# Designing a nanobody against the Rubisco small subunit

Target, the ribulose bisphosphate carboxylase small subunit from Cyanophyceae: MSTEAVAQVRQHLRLGHRVGLEYADPRRFKAGSWQSGPTLAATQEAEVLAQIEQFLAQHSGDYVRLLGIDPRAKLRQFEQVIQTPG

Starting nanobody, numbered sequentially along the chain: QVQLQESGGGLVQAGGSLRLSCAASGSISNARFMGWYRQAPGKQRELVAAILNKDIPAYANSVKGRFTISRDNAANTVYLQMNSLKPEDTAVYYCNVRTKVGGNGYYDYWGQGTQVTVSS

The two are predicted to dock like this:
Amino acid sequence: MSTEAVAQVRQHLRLGHRVGLEYADPRRFKAGSWQSGPTLAATQEAEVLAQIEQFLAQHSGDYVRLLGIDPRAKLRQFEQVIQTPG
Amino acid sequence: QVQLQESGGGLVQAGGSLRLSCAASGSISNARFMGWYRQAPGKQRELVAAILNKDIPAYANSVKGRFTISRDNAANTVYLQMNSLKPEDTAVYYCNVRTKVGGNGYYDYWGQGTQVTVSS
């Protein structure tokens, strides 16, 4: 996970946003189709970052994108691709 | 197949220091995650410190400023320097290494744990 992605996670946690993940294999990504991953319950930075790294490792053949979700508005405030297939 | 062996735990008075070591039987240079967890009796295991990809450290709020995680790739070892220890730090400390494999898999390795006891 890049230094920029870590900084985005930190910023969203400071704002009280939840962090979510989505993934797509290359065929789905080309089609613009994303599969839902977890919305993380953890709020401590180290735990959130550790869970993201675990997900990236489990999905090493996928595109993975990070979501920042405002729980009050239940809206996506941010999405960023943080892994491409290696 | 990586085996992890923790060492460096023990009994120490509050305010003291300990350095935990986690020796790996194979290369950890490709690890995407290296971390220390701890578990006190009757509590859930919690992440204490981790080295993320590209050597980015992360710490639980309860240990920030007191604990430092590091690694030595030549020695295949992960360290946790614990300073200003408190009784609340009493737990079994576990080393965890996660390494990427080809395809969509990864390997998740755990040590046996080392006891840290901090007396008041």

Computation, not experiment, underlies every structure and binding effect described here.

## Design 1

Problem: The starting nanobody is the first template, meaning the best design so far. What does Gly102Arg/Asn104Gly in CDR3 do?

Solution: Predicted binding is essentially unchanged, and the template stays. The binder's Gly102 has no stable contact and Asn104 only grazes target Ser60, so there may be little to lose. The variant cannot be placed reliably, leaving its contacts unknown.

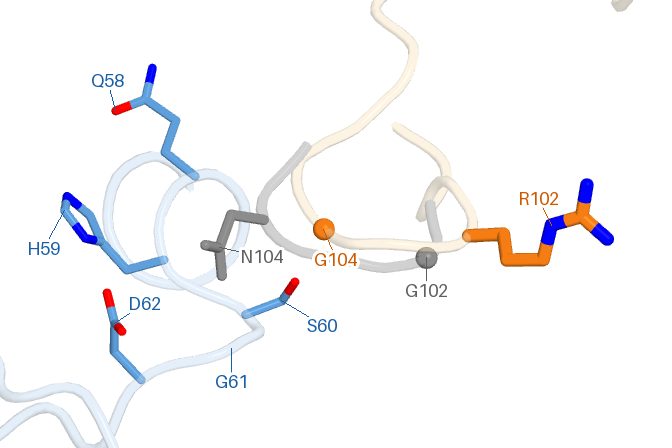
Asn104Gly/Gly102Arg near target Gln58 to Asp62, with old side chains gray, new ones orange and target residues blue. Each close-up shows one of several predicted models, with close polar atoms joined by dashes; only those that persist from model to model count as bonds in the text.

## Design 2

Problem: How does Arg32Lys/Asn104Pro, in CDR1 and CDR3, compare with the template?

Solution: It is expected to be a weaker binder. The template's Arg32 forms a salt bridge with target Glu53, rests on Ala57 and hydrogen-bonds to Gln83. Lysine keeps the charge but lacks arginine's branched hydrogen-bonding tip, while proline constrains the backbone. Either could matter, and the variant's position on the target is uncertain.

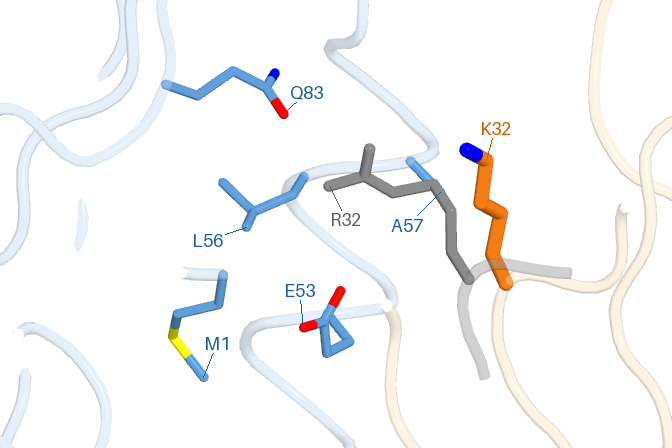
Arg32Lys with target Glu53, Leu56, Ala57 and Gln83.

## Design 3

Problem: What follows from Arg98Gly/Gly105Ser in CDR3?

Solution: Predicted binding is greatly improved, and this becomes the template. Arg98's hydrogen bond to target Gln54 disappears, and neither new residue makes a lasting contact. Elsewhere, binder Arg32 gains packing on target Leu56, binder Phe33 meets target Gln54, and binder Asn53 gains a backbone hydrogen bond with target Glu53. Removing a bulky arginine may let the nanobody settle against the target helix, though the serine could also contribute.

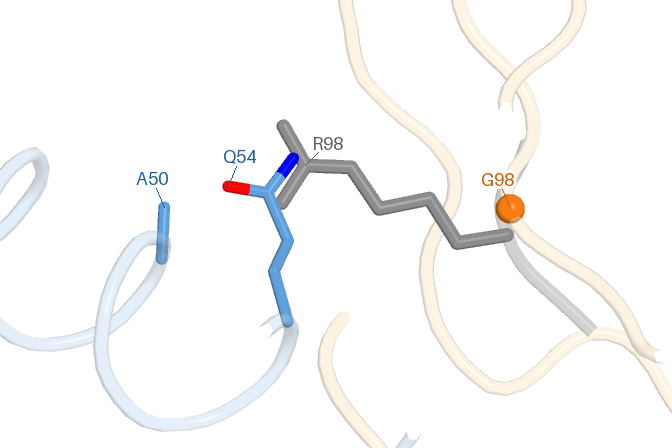
Arg98Gly with target Ala50 and Gln54.

## Design 4

Problem: What is the effect of Tyr106Thr in CDR3?

Solution: Predicted affinity is much lower. The template's Tyr106 lies against target Ala57 and Gln58, and with threonine no dependable binding arrangement emerges. Threonine retains a hydroxyl but is probably too short to cover the helix surface as the ring does.

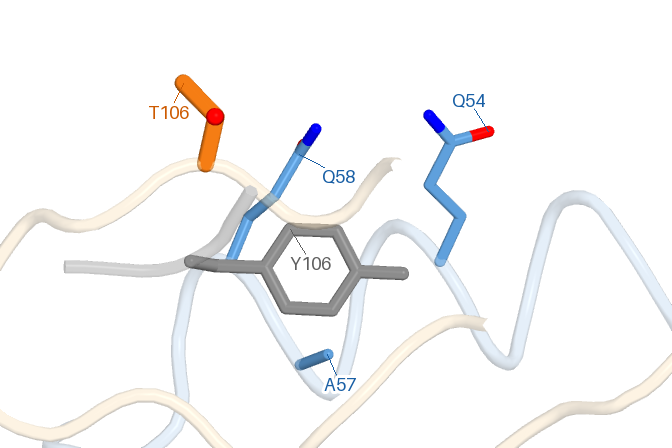
Tyr106Thr with target Gln54, Ala57 and Gln58.

## Design 5

Problem: How does Asn53Asp in CDR2 fare?

Solution: The mutation is predicted to be tolerated, with no real gain, and is not kept. The backbone hydrogen bond with target Glu53 survives, plausibly because it depends little on the side chain. Aspartate brings a like charge near that glutamate, and binder Asn61 loses its backbone hydrogen bond with target Gln44, but neither has an evident net cost.

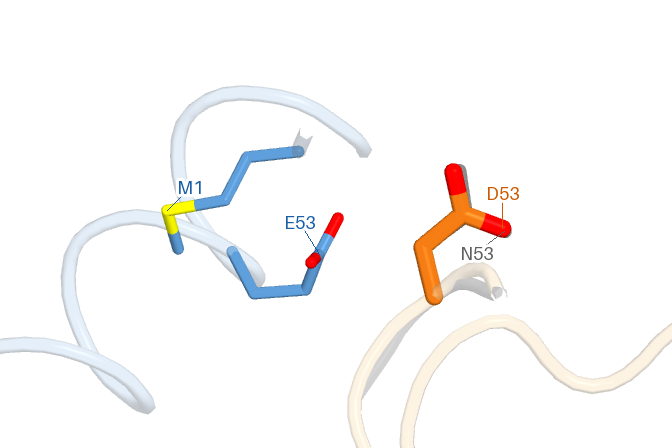
Asn53Asp with target Met1 and Glu53.

## Design 6

Problem: What happens with Tyr59Ile/Asp108Phe, in CDR2 and CDR3?

Solution: This is expected to be a stronger binder and becomes the template. Binder position 59 only brushes target Ala46, before and after. Asp108 has no stable contact, whereas Phe108 packs against target Gln54 and Gln58. The gain comes despite lost hydrogen bonds (binder Asn53 to target Glu53, binder Lys100 to target Ser60) and binder Tyr106 leaving target Gln58. The new ring is the likelier cause, since glutamine side chains offer surface for packing, but neither mutation is tested alone.

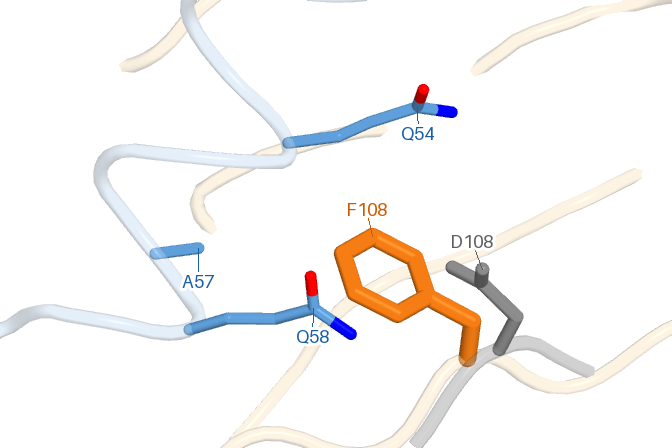
Asp108Phe with target Gln54, Ala57 and Gln58.

## Design 7

Problem: How does Arg32Ile/Phe108Pro, in CDR1 and CDR3, affect binding?

Solution: Predicted binding is reduced. Ile32 keeps only the packing on target Ala57, giving up arginine's links to Glu53, Leu56 and Gln83. Pro108 loses the ring's contacts with target Gln54 and Gln58. Binder Asn53 and Asn104 gain hydrogen bonds with target Glu53 and Ser60 respectively, apparently too little to offset the two losses.

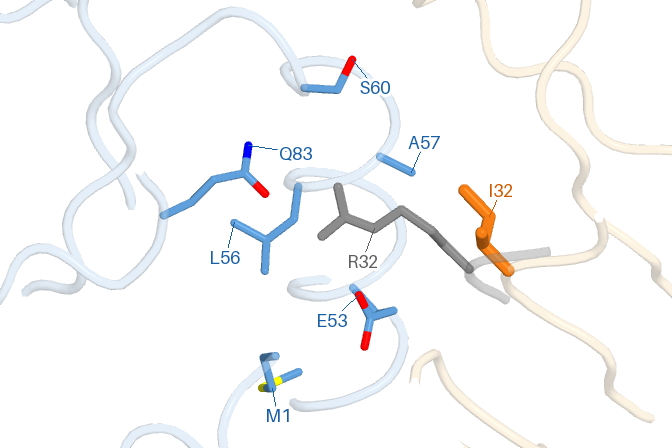
Arg32Ile with target Glu53, Leu56, Ala57 and Gln83.

## Design 8

Problem: What does Ile56Tyr/Ile59Arg in CDR2 do?

Solution: The pair is predicted to be severely damaging. In the template, Ile56 rests on target Val6 and Ile59 skims target Ala46. Tyrosine might crowd the small hydrophobic contact, or arginine might be hard to accommodate. Without a reliable model of the complex, both remain guesses.

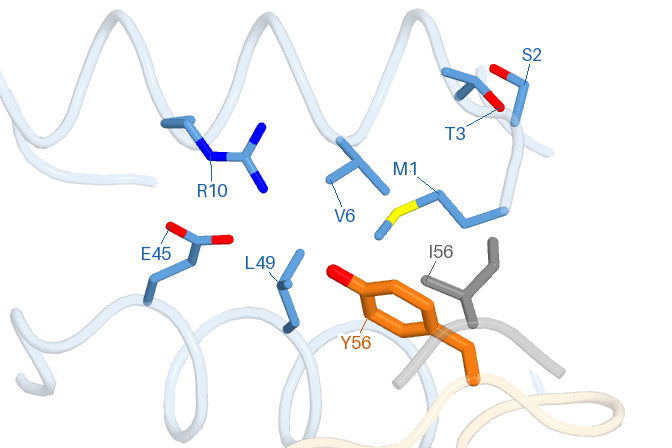
Ile56Tyr with target Thr3, Val6, Arg10 and Leu49.

## Design 9

Problem: What comes of Asn53Ser in CDR2?

Solution: The mutation is predicted to be advantageous and joins the template. Asn53 makes only glancing contact with target Met1 and Glu53. Ser53 hydrogen-bonds to the backbone of Met1 and engages Glu53 through both backbone and side-chain hydrogen bonds. A short hydroxyl donor seems to suit this spot better than asparagine or aspartate.

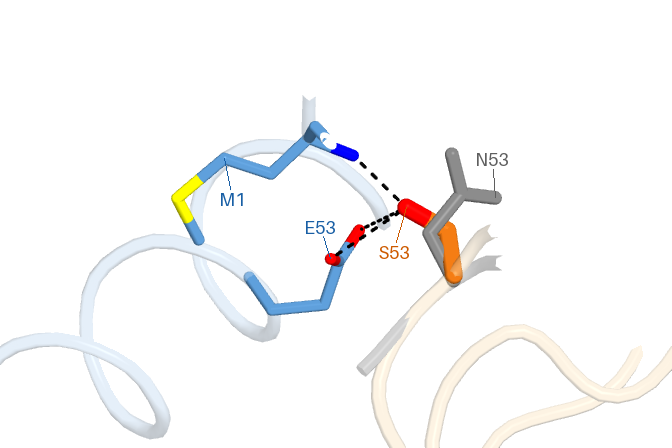
Asn53Ser with target Met1 and Glu53.

## Design 10

Problem: How does Arg32Met in CDR1 fare?

Solution: Predicted affinity drops sharply. Arg32 packs along target Glu53, Leu56 and Ala57, forming the salt bridge to Glu53 and the hydrogen bond to Gln83. Met32 merely grazes Glu53. A long, flexible side chain appears insufficient without the charged tip.

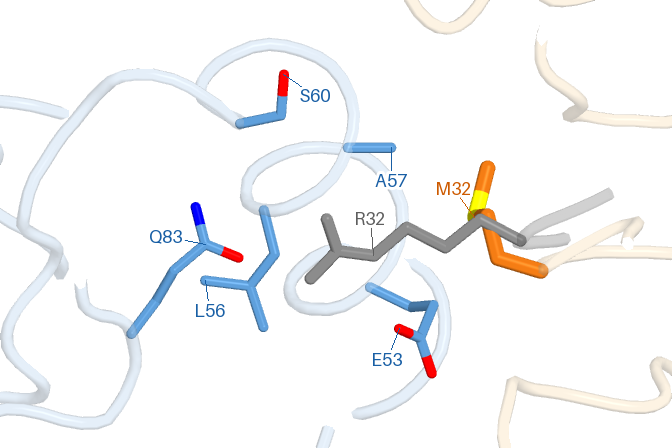
Arg32Met with target Glu53, Leu56, Ala57 and Gln83.

## Design 11

Problem: What results from Phe33Asn/Ile59Leu, in CDR1 and CDR2?

Solution: A much weaker binder is expected. Phe33 covers target Ala50 and Gln54, while Asn33 leaves Ala50 and meets Glu53 and Gln54. Leu59, like isoleucine, hardly reaches target Ala46. Binder Ile56 gains target Thr3, but CDR3 loses contacts with target Ser60 and Ala57. Removing the ring from a nonpolar patch is the more plausible cause, though it is not isolated.

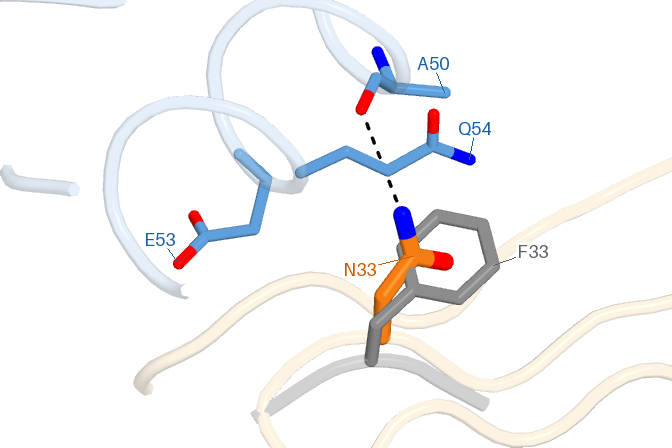
Phe33Asn with target Ala50, Glu53 and Gln54.

## Design 12

Problem: What is the effect of Arg32Val in CDR1?

Solution: Predicted affinity is lower. Val32 only brushes target Glu53 and Ala57, with no salt bridge or bond to Gln83, and binder Phe33 loses its packing on target Gln54. Valine presumably lacks both the reach and the charge this site favors.

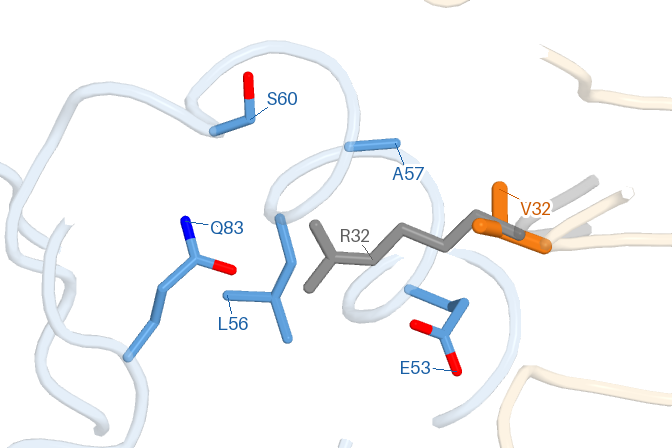
Arg32Val with target Glu53, Leu56, Ala57 and Gln83.

## Design 13

Problem: How does Leu52Arg/Tyr106Phe, in CDR2 and CDR3, compare with the template?

Solution: Predicted binding is greatly reduced. The template's Leu52 packs on target Leu49 and Glu53, and its Tyr106 on target Ala57 and Ser60. Putting a charge against Leu49 seems more disruptive than removing a hydroxyl, but the mutations come together and the variant cannot be positioned with confidence.

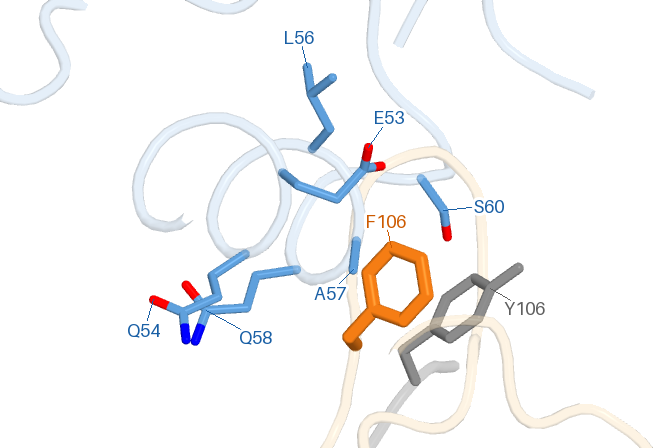
Tyr106Phe near target Ala57, Gln58 and Ser60, with the variant overlaid on the template's pose.

## Design 14

Problem: What happens with Arg32His in CDR1?

Solution: This is predicted to be highly damaging. His32 keeps just a faint contact with target Glu53. Binder Asn104 and Tyr106 both lose target Ser60, although binder Asn61 gains a hydrogen bond to target Gln44. Shorter and usually uncharged, histidine probably cannot span target Glu53 and Gln83 as arginine does.

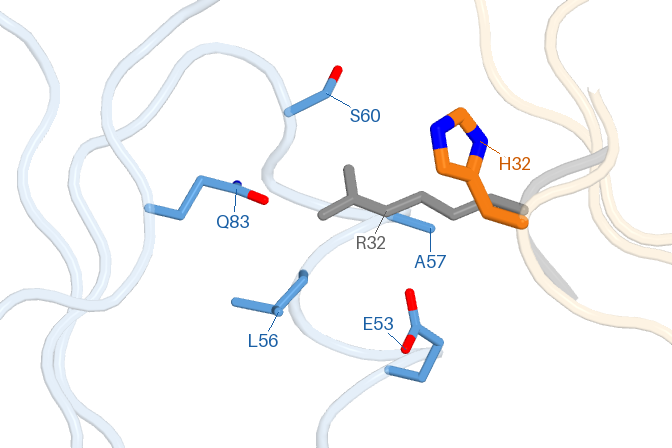
Arg32His with target Glu53, Leu56, Ala57 and Gln83.

## Design 15

Problem: What does Val101Thr in CDR3 do?

Solution: Predicted binding is about the same, and the template stays. Neither residue makes lasting contact with the target, which probably explains why a similarly sized polar side chain is tolerated.

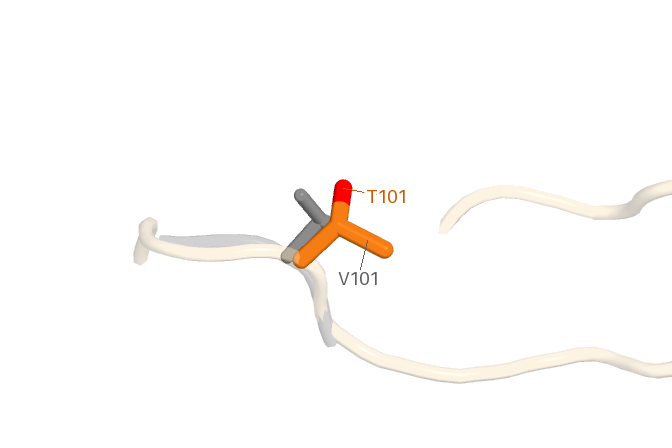
Val101Thr, with no target residue close enough to draw.

## Design 16

Problem: What follows from Leu52Lys/Ala58Pro in CDR2?

Solution: Predicted affinity is far lower. The template's Leu52 sits against target Leu49 and Glu53, and its Ala58 against target Ala46. As in Design 13, a positive charge at binder position 52 accompanies an unreliable placement, suggesting that nearby target Glu53 does not make up for lost hydrophobic packing. Proline could also distort the binder's backbone.

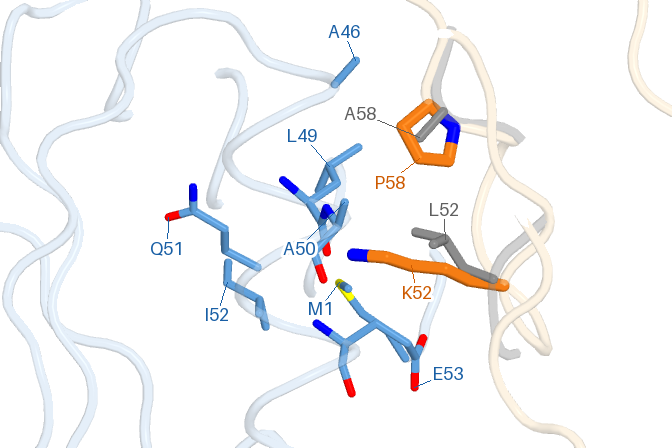
Leu52Lys/Ala58Pro near target Ala46, Leu49, Ala50 and Glu53, with the variant overlaid on the template's pose.

## Design 17

Problem: How does Ile59Val/Phe108Gly, in CDR2 and CDR3, fare?

Solution: It is expected to be a weaker binder. Val59 still just skims target Ala46, but Gly108 loses the ring's packing on target Gln54, Ala57 and Gln58. Binder Tyr106 shifts from target Ser60 to Gln58, and hydrogen bonds vanish between binder Tyr37 and target Gln54 and between binder Asn104 and target Ser60. The missing ring is the likelier cause, consistent with Designs 6 and 7.

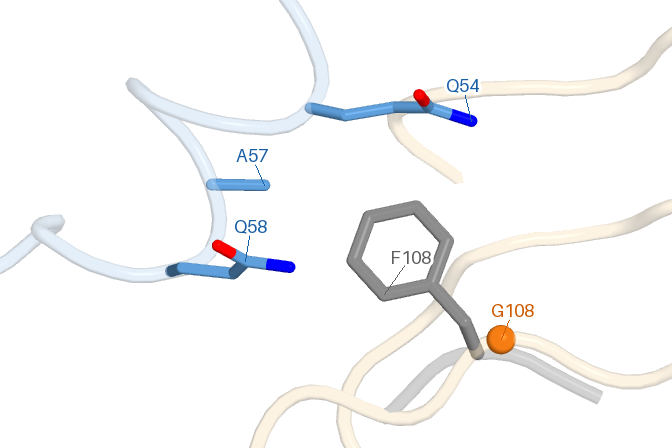
Phe108Gly with target Gln54, Ala57 and Gln58.

## The resulting nanobody

The best overall is Design 9, carrying Asn53Ser/Tyr59Ile/Arg98Gly/Gly105Ser/Asp108Phe. Its interface is modelled with confidence, and its predicted binding is greatly improved over the start.

Final sequence: QVQLQESGGGLVQAGGSLRLSCAASGSISNARFMGWYRQAPGKQRELVAAILSKDIPAIANSVKGRFTISRDNAANTVYLQMNSLKPEDTAVYYCNVGTKVGGNSYYFYWGQGTQVTVSS

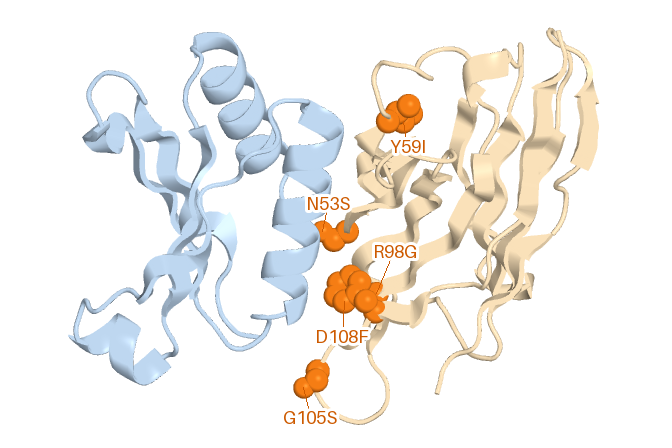
The final complex, with the target pale blue, the binder pale orange and side chains that differ from the start as orange spheres.

## What this target wants

The predictions favor a binder that covers the target helix from Ala46 to Gln58. Target Glu53 is central: it takes a salt bridge from binder Arg32, which also reaches target Gln83, and hydrogen bonds from the small hydroxyl-bearing Ser53.

Aromatic rings are favored along the helix: binder Phe33 over target Ala50 and Gln54, Tyr106 over target Ala57 and Ser60, and Phe108 over target Gln54, Ala57 and Gln58. Nonpolar Leu52, Ile56 and Ala58 on the binder appear to suit target Leu49, Val6 and Ala46 respectively, and glycine at binder position 98 may leave room for a close fit. Apart from Arg32, Ser53 and Tyr106, these preferences rest on paired mutations. Framework Tyr37, Leu47 and Asn61 also contact the target but are untested.

The predictions argue against any tested replacement of binder Arg32 and against shrinking the aromatic residues. More tentatively, they disfavor a positive charge at binder position 52 and extra bulk at position 56.